The target was an OmpR/PhoB-type domain-containing protein from Vibrio.

Target sequence: MNNEIYLGDLTLDTETRNITNKQGNKIHLRPHLFAVLCLLLENPGQPVPRKDIVSVCWDNQPMPTQALTNVVYYLRNVFIRLRVSNIKIVTIPRYGYTLFIIPNTDERDRLASEKHPKASTQQLSSAHSGE

Starting minibinder sequence: QLDISLTEFLKLMQIYMTDIGKDINSEEGLKSLIAYISIVKEMTNNPDVREVAGELIDDFSEDLEDVRNQ

Predicted starting complex, target first:
């Protein structure tokens, strides 16, 4: 259990670096792909600066200018090949990247029953001053 | 005009997707998500939020079309 991370319909095995979909299709993630994916998963929806990704995932070693961009491109293609639409890696211009995870219905029910009772119900800001 | 930072938008997006109670793999869930992002894109004064919102709308619109072809 502690060797598996669930990403909606995907399972990531942290010892083998394999990612597997519901149908059993499996792709092996090379070390940098795995490291970047894991780093982004630590805080879904929060942007991670490029320099932090390089520091953690390349250990501040010299790297080709496009290496991170290429890793992100490959990760996006992994999700396409596994036919999964509930994970999105988003480029944050001039800053870095963030990852969104969209839980399926069963995971959403489990997450809703945990200890986050209610942030206020989905209100758009209703500050009184318009213009 | 919506005065929201990119960080706030991304955080609200993740919260919204977690809390909406609709199956995002359904037509109604995807429509609701796209509608929300579209409102933010039209109202925001932040060009980074507008750019990111546009990319998300494109991605989710492809998902919606896939669901409709079932």
């Amino acid at each position: 259990m502690n060797n598996e991370i669930y990403l909606g319909d995907l399972t990531l095995d942290t010892e083998t670096r394999n990612i597997t979909n519901k149908q059993g299709n499996k792709i092996h993630l090379r070390p940098h792909l795995f490291a970047v994916l894991c780093l982004l998963l630590e805080n879904p929806g929060q942007p991670v600066p490029r320099k932090d990704i390089v520091s953690v995932c390349w250990d501040n070693q010299p790297m080709p200018t496009q290496a991170l961009t290429n890793v992100v491109y490959y990760l996006r293609n992994v999700f396409i090949r596994l036919r999964v639409s509930n994970i999105k890696i988003v480029t944050i211009p001039r800053y870095g990247y963030t990852l969104f995870i969209i839980p399926n219905t069963d995971e959403r029910d489990r997450l809703a029953s945990e200890k986050h009772p209610k942030a206020s119900t989905q209100q758009l800001s209703s500050a009184h001053s318009g213009e | 005009q919506l005065d929201i930072s990119l960080t706030e938008f991304l955080k609200l997006m993740q919260i919204y997707m977690t809390d909406i109670g609709k199956d995002i793999n359904s037509e109604e869930g995807l429509k609701s998500l796209i509608a929300y992002i579209s409102i933010v894109k039209e109202m925001t004064n932040n060009p980074d939020v507008r750019e990111v919102a546009g990319e998300l709308i494109d991605d989710f619109s492809e998902d919606l079309e896939d669901v409709r072809n079932q």

All structures and binding effects described here, however plausible, were computed rather than measured.

## Candidate 1

Gly21Asn + Glu55Gly altered a binder loop residue that grazed target Arg108 and a helix 3 residue that grazed target Thr91. Predicted binding was essentially unchanged, and the starting design was kept. Asn21 remained marginal and Gly55 made no lasting contact, suggesting that neither position contributed much in this design.

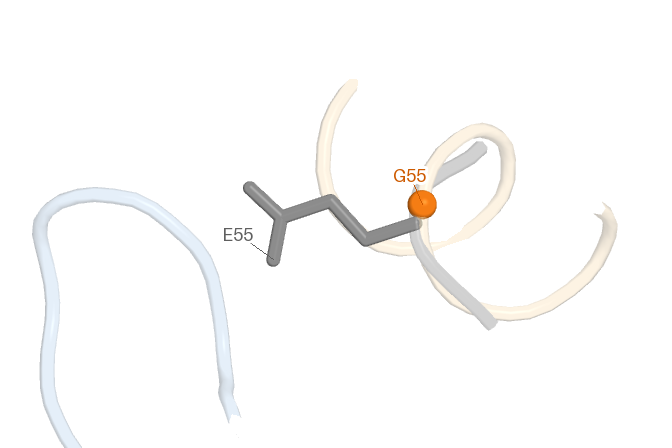
Glu55Gly, with the old side chain gray and the new residue orange; target residues, blue elsewhere, are too distant to appear. Throughout, dashed lines are the polar contacts of just the one model drawn; the text follows the consensus of the predictions, so the two can differ.

## Candidate 2

Ile24Val + Phe60Arg replaced two binder residues that lay against target Ile102, one in the loop and one in helix 3, where Phe60 also met target Lys88. The predicted effect was negative. No reliable binding geometry emerged, although both changes may have thinned the hydrophobic cover over Ile102.

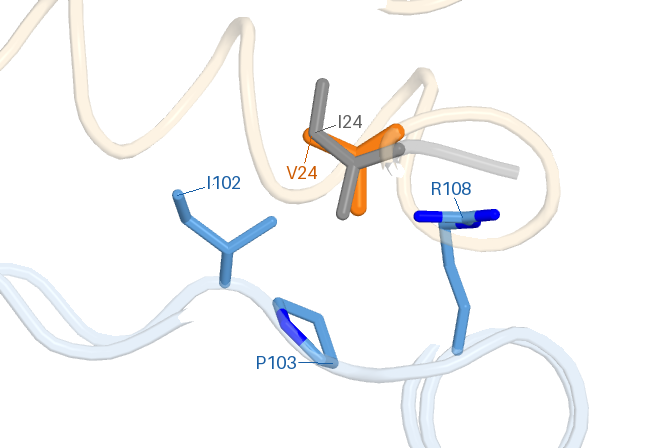
Ile24Val, overlaid on the earlier pose, with target Ile102, Pro103 and Arg108.

## Candidate 3

Asp63Leu removed a helix 3 carboxylate that formed a salt bridge with target Lys88. The change was predicted to be deleterious. The binder could not be placed with confidence, but loss of the charge pair was a likely cause.

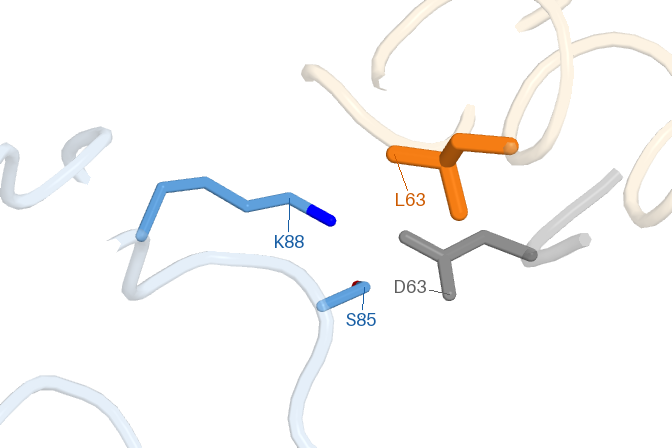
Asp63Leu with target Ser85 and Lys88.

## Candidate 4

Ile20Glu + Val52His changed a helix 1 residue without persistent target contact and a helix 3 residue resting on target Val90 and Ile92. Predicted binding was reduced, and the pose was uncertain. A larger, more polar histidine may have suited that hydrophobic strand poorly, though Glu20 could also have been responsible.

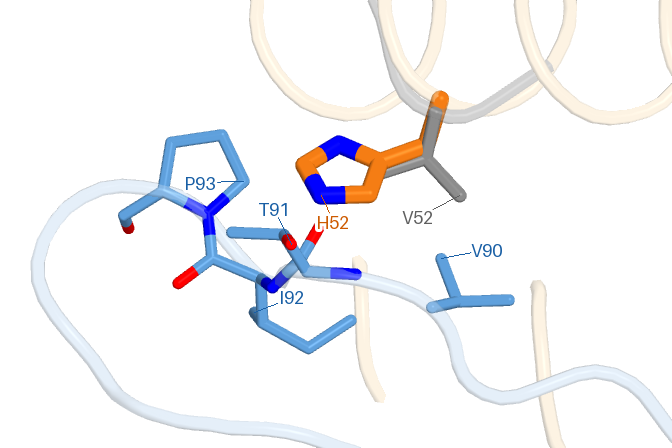
Val52His, overlaid on the earlier pose, with target Val90, Thr91, Ile92 and Pro93.

## Candidate 5

Gly21Ser added a small polar side chain where the binder loop brushed target Arg108. It was predicted to be neutral and was not retained. Although the pose was unreliable, the result agreed with the apparent tolerance of asparagine here.

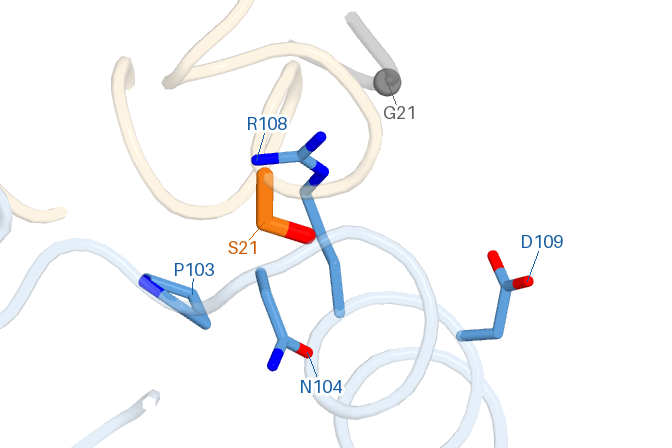
Gly21Ser, overlaid on the earlier pose, with target Pro103, Asn104, Arg108 and Asp109.

## Candidate 6

In Leu10Arg + Lys22Arg, the original helix 1 leucine sat among target Pro47, Ile92, Thr98 and Phe100, whereas the loop lysine scarcely reached target Arg108. The predicted effect was negative, with no dependable pose. Placing a charge in a largely nonpolar patch seemed a likelier cause than the conservative loop change.

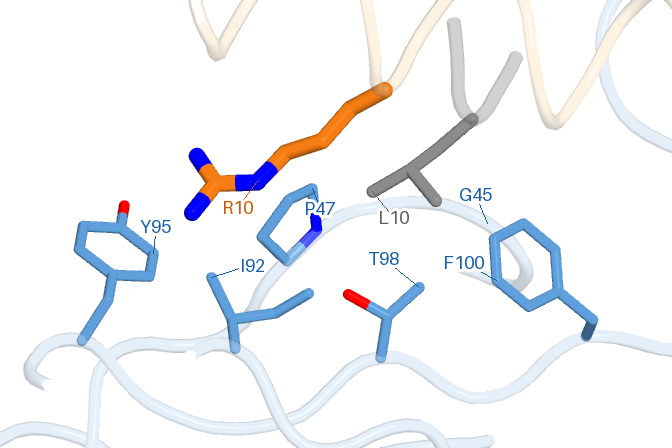
Leu10Arg with target Pro47, Ile92, Thr98 and Phe100.

## Candidate 7

Gln1Arg altered the binder's N-terminal residue, which had no stable partner on the target. Predicted binding was about the same, so the starting design remained the best design so far. The pose was uncertain and offered no evidence of a new interaction.

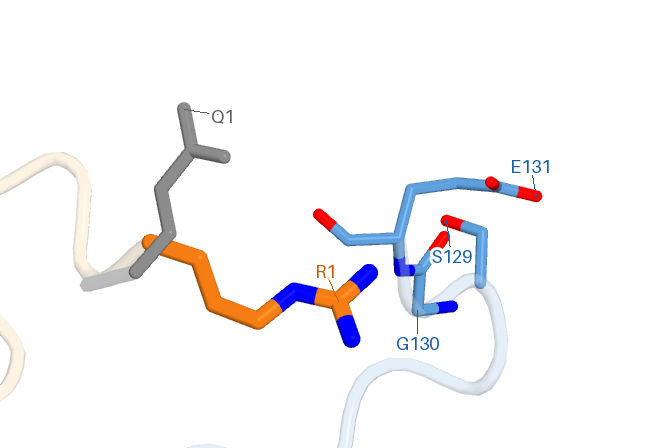
Gln1Arg, overlaid on the earlier pose, with target Ser129, Gly130 and Glu131.

## Candidate 8

Ile24Leu + Asn25Tyr changed neighbouring binder loop residues, the first lying against target Ile102 and the second only skimming target Ser85 and Asn104. Predicted binding was improved, and both changes were carried forward. Leu24 kept the Ile102 contact, while Tyr25 leaned on Ser85 and hydrogen-bonded to its backbone. Binder Glu51 also gained a salt bridge with target Arg94. The longer reach of tyrosine plausibly anchored the loop, but neither change was tested alone.

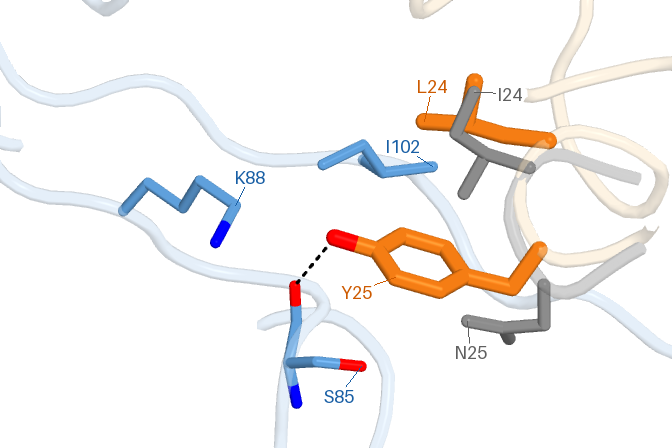
Ile24Leu + Asn25Tyr, with the old binder overlaid on the new pose, beside target Ser85, Lys88 and Ile102.

## Candidate 9

Gln14His replaced a helix 1 residue that contacted target Pro44, Gly45 and Phe100 and hydrogen-bonded to the backbone of target Ile101. Against the best design so far, the change was predicted to be deleterious. No trustworthy pose was obtained, but a rigid imidazole may have been unable to reproduce the bond made by the flexible glutamine.

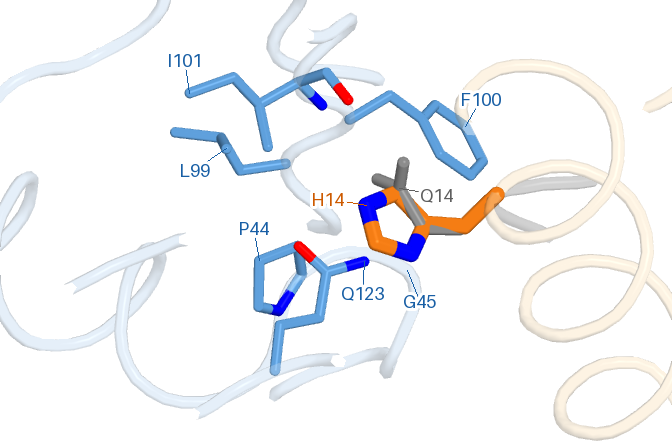
Gln14His, overlaid on the earlier pose, with target Pro44, Gly45, Phe100 and Ile101.

## Candidate 10

Met13Leu + Thr18Val altered helix 1 residues that touched target Phe100 and Pro103, respectively. Predicted binding was reduced. With the geometry unresolved, contacts could not explain the loss or assign it to either change.

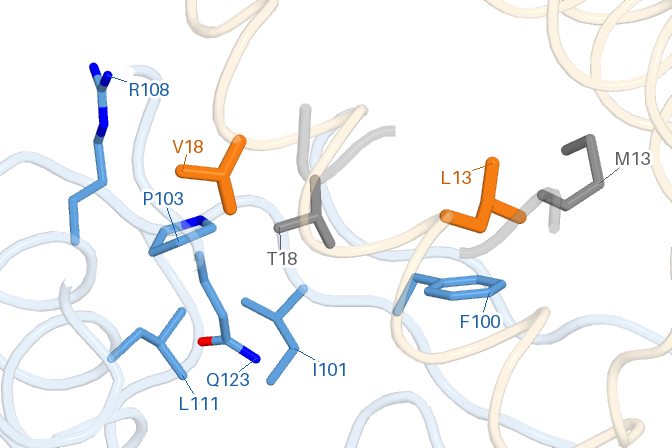
Met13Leu + Thr18Val with target Phe100, Ile101 and Pro103.

## Candidate 11

Met13Leu + Met17Leu replaced two helix 1 methionines on target Phe100, of which Met17 also reached target Ile102. The predicted effect was positive, and this became the best design so far. The leucines kept the same partners, so the gain may have come from covering the same hydrophobic surface with less flexible side chains. Because Met13Leu was accommodated here, Thr18Val became the likelier cause of the preceding loss.

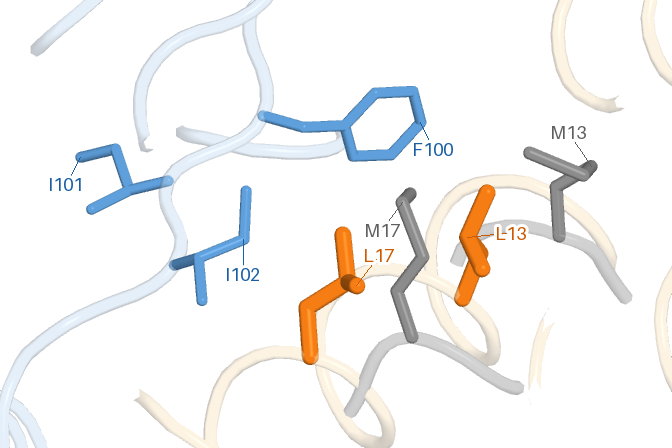
Met13Leu + Met17Leu with target Phe100, Ile101 and Ile102.

## Candidate 12

Thr18Glu + Lys22His affected two binder residues at target Pro103. Thr18 rested against it, while Lys22 now shared a backbone hydrogen bond with it and also touched target Asn104. The pair was predicted to be strongly deleterious, and no reliable pose was found. A carboxylate beside the nonpolar proline ring may have been unfavourable, although a cost from histidine could not be excluded.

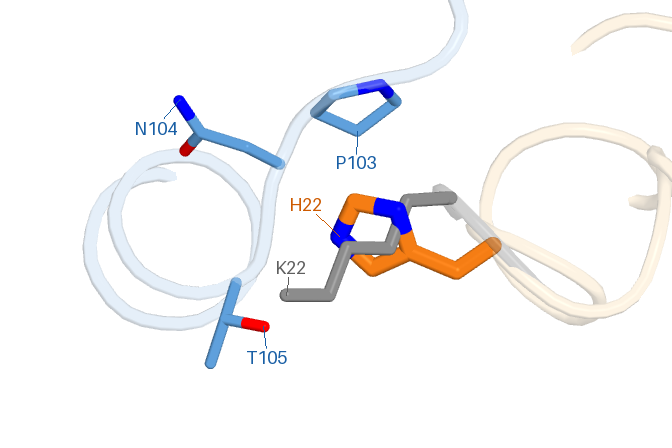
Lys22His with target Pro103, Asn104 and Thr105.

## Candidate 13

Lys22Glu + Leu56Tyr reversed the binder's charge beside target Pro103 and Asn104 and enlarged a helix 3 residue seated on target Val90 and Phe100. Predicted binding was greatly reduced, and the binder's placement was uncertain. Tyrosine may have crowded a site that fitted leucine, but its effect could not be separated from the charge reversal.

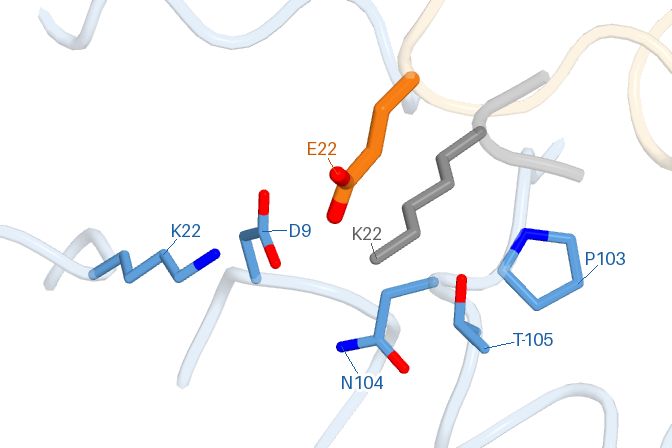
Binder Lys22Glu with target Pro103, Asn104 and Thr105.

## Candidate 14

Asp59Gln exchanged a helix 3 carboxylate lying against target Lys88 for a longer, neutral amide. The predicted effect was strongly positive, and the change was carried forward. Gln59 hydrogen-bonded to the backbone of target Ile89. One helical turn away, binder Glu55 gained contact with target Val90 and a hydrogen bond to the backbone of target Thr91. Glutamine reaches further than aspartate and can donate hydrogen bonds, which probably helped seat the helix along the target strand.

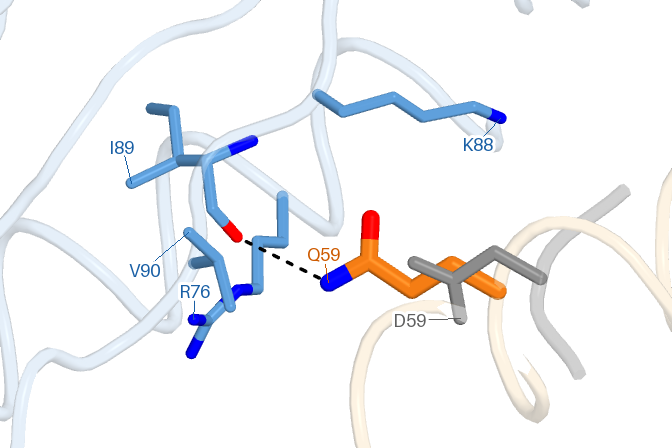
Asp59Gln with target Arg76, Lys88, Ile89 and Val90.

## Candidate 15

Thr7Pro + Leu10Ile changed helix 1, where Thr7 brushed target Pro47 and Leu10 contacted target Pro47, Ile92 and Phe100. Relative to the best design so far, predicted binding was sharply reduced. Pro7 made no lasting contact, and Ile10 touched target Gly45, Pro47 and Phe100 but no longer Ile92. Binder Gln14 lost target Pro44, although binder Phe60 gained target Ile102. Altered packing at position 10, helix strain from proline, or both could have been responsible.

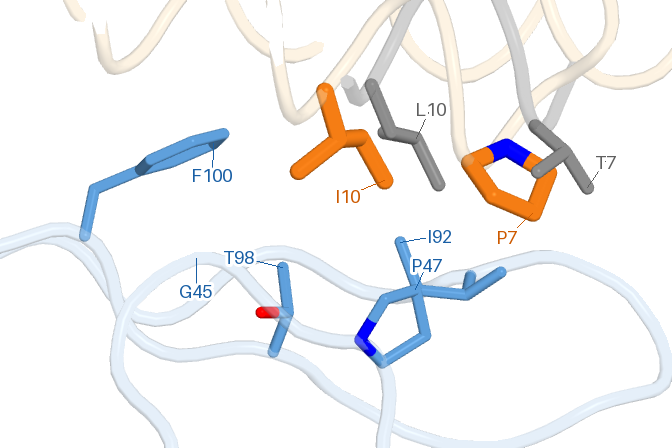
Thr7Pro + Leu10Ile with target Gly45, Pro47, Ile92 and Phe100.

## Candidate 16

Gln14His was tried again in the updated binder, where the glutamine still touched target Pro44, Gly45 and Phe100 and bonded to the Ile101 backbone. It was predicted to be strongly deleterious. His14 preserved the packing but not the hydrogen bond, and binder Leu56 lost contact with target Phe100. Filling the space was apparently insufficient without the bond.

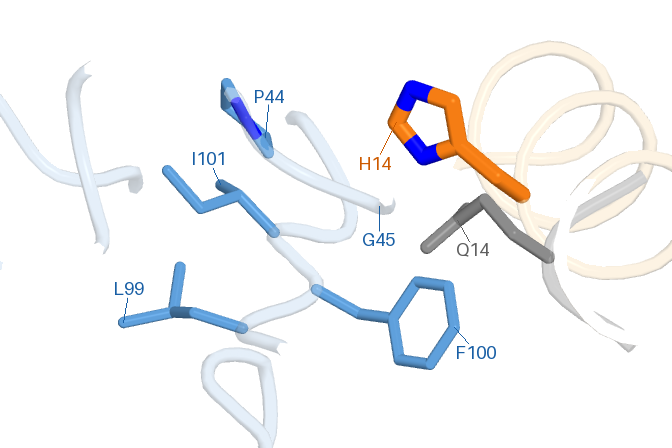
Gln14His with target Pro44, Gly45, Phe100 and Ile101.

## Candidate 17

Gln14His + Thr18Val replaced both the glutamine bonded to target Ile101 and the threonine resting on target Pro103. The predicted effect was strongly negative. The Ile101 bond and the contact between binder Leu56 and target Phe100 again disappeared, and Val18 hardly reached Pro103. Histidine alone had produced a large predicted loss, so valine evidently offered no rescue, though its own cost was unclear.

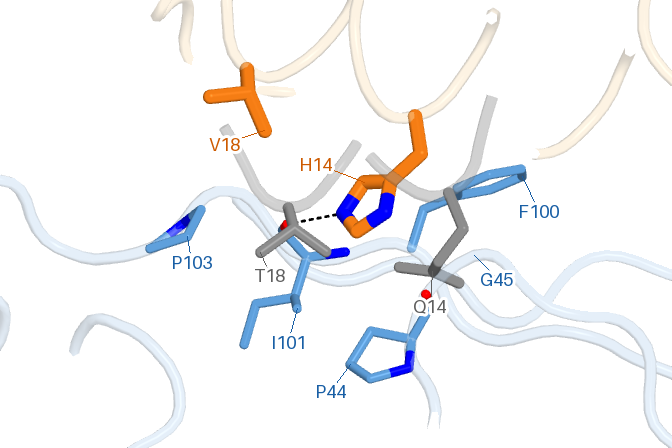
Gln14His + Thr18Val, with the old binder overlaid on the new pose, beside target Pro44, Phe100, Ile101 and Pro103.

## Candidate 18

Leu10Ile alone reshaped the binder side chain that met target Pro47, Ile92 and Phe100. Predicted binding was greatly reduced. Ile10 kept Pro47 and Phe100 but lost Ile92, and binder Gln14 again parted from target Pro44, so these losses did not require proline at position 7. Isoleucine is similarly hydrophobic but branches nearer the backbone, suggesting that this site depended on shape.

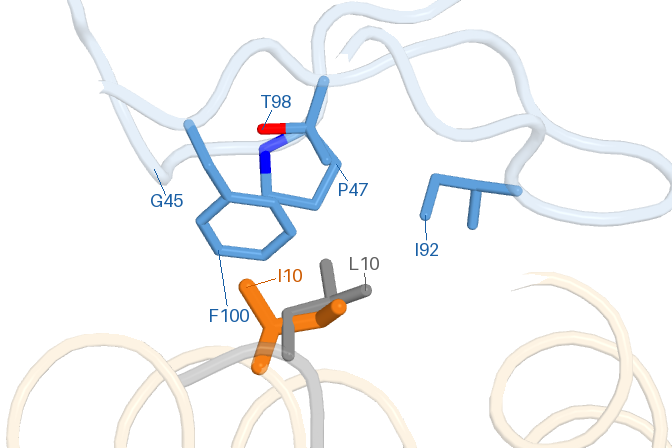
Leu10Ile with target Pro47, Ile92, Thr98 and Phe100.

## Candidate 19

Lys22Leu + Asp48Ser replaced the binder loop lysine at target Pro103 and Asn104 and a helix 3 aspartate that by then only grazed target Pro93. The pair was predicted to be neutral and was not retained. Leu22 kept the backbone bond and touched target Asn86, Ile102, Pro103 and Asn104, while Ser48 had no stable partner. The extra contacts either added little or were offset by the loss of the aspartate.

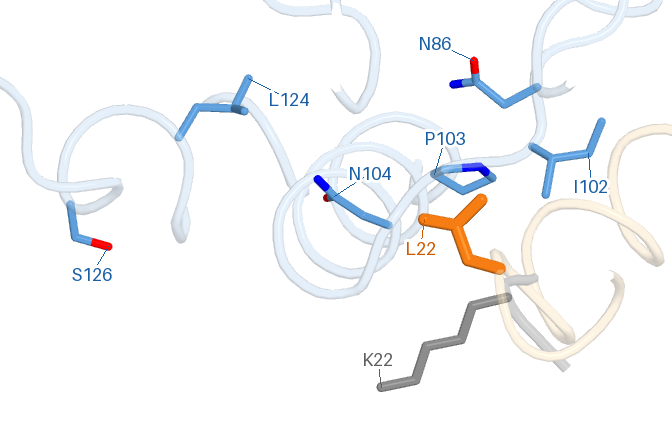
Lys22Leu with target Asn86, Ile102, Pro103 and Asn104.

## The resulting design and the target's preferences

The best design overall was candidate 14, which carried Met13Leu + Met17Leu + Ile24Leu + Asn25Tyr + Asp59Gln. Its predicted binding was greatly improved over the start, and its interface was modelled with confidence.

Final sequence: QLDISLTEFLKLLQIYLTDIGKDLYSEEGLKSLIAYISIVKEMTNNPDVREVAGELIDQFSEDLEDVRNQ

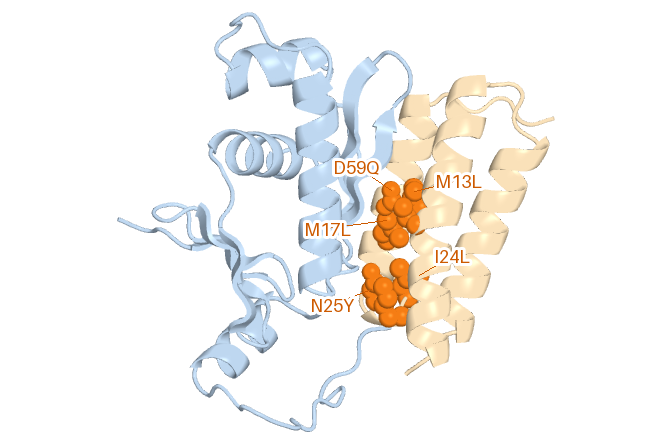
The final complex, with the target pale blue, the binder pale orange and side chains that differ from the start as orange spheres.

The predictions favoured an aliphatic binder surface over target Pro47, Val90, Ile92, Phe100 and Ile102, supplied by leucines at positions 10, 13, 17, 24 and 56 and by Val52. Around it, they favoured side chains able to hydrogen-bond to the target backbone: binder Gln14 to Ile101, Tyr25 to Ser85, Glu55 to Thr91 and Gln59 to Ile89. Acidic residues paired with the target's basic ones, binder Asp63 with Lys88 and Glu55 with Arg76, so the early tolerance of glycine at position 55 may no longer have held. Single changes gave the clearest support to binder Leu10, Gln14, Gln59 and Asp63.

The predictions argued against isoleucine at binder position 10, histidine at 14 and leucine at 63. Less certainly, because they were tested only in pairs, they disfavoured a charge at 10, 18 or 60, valine at 18, and bulky polar rings at 52 or 56. The changes tried at peripheral positions 1, 21 and 48 brought no predicted gain.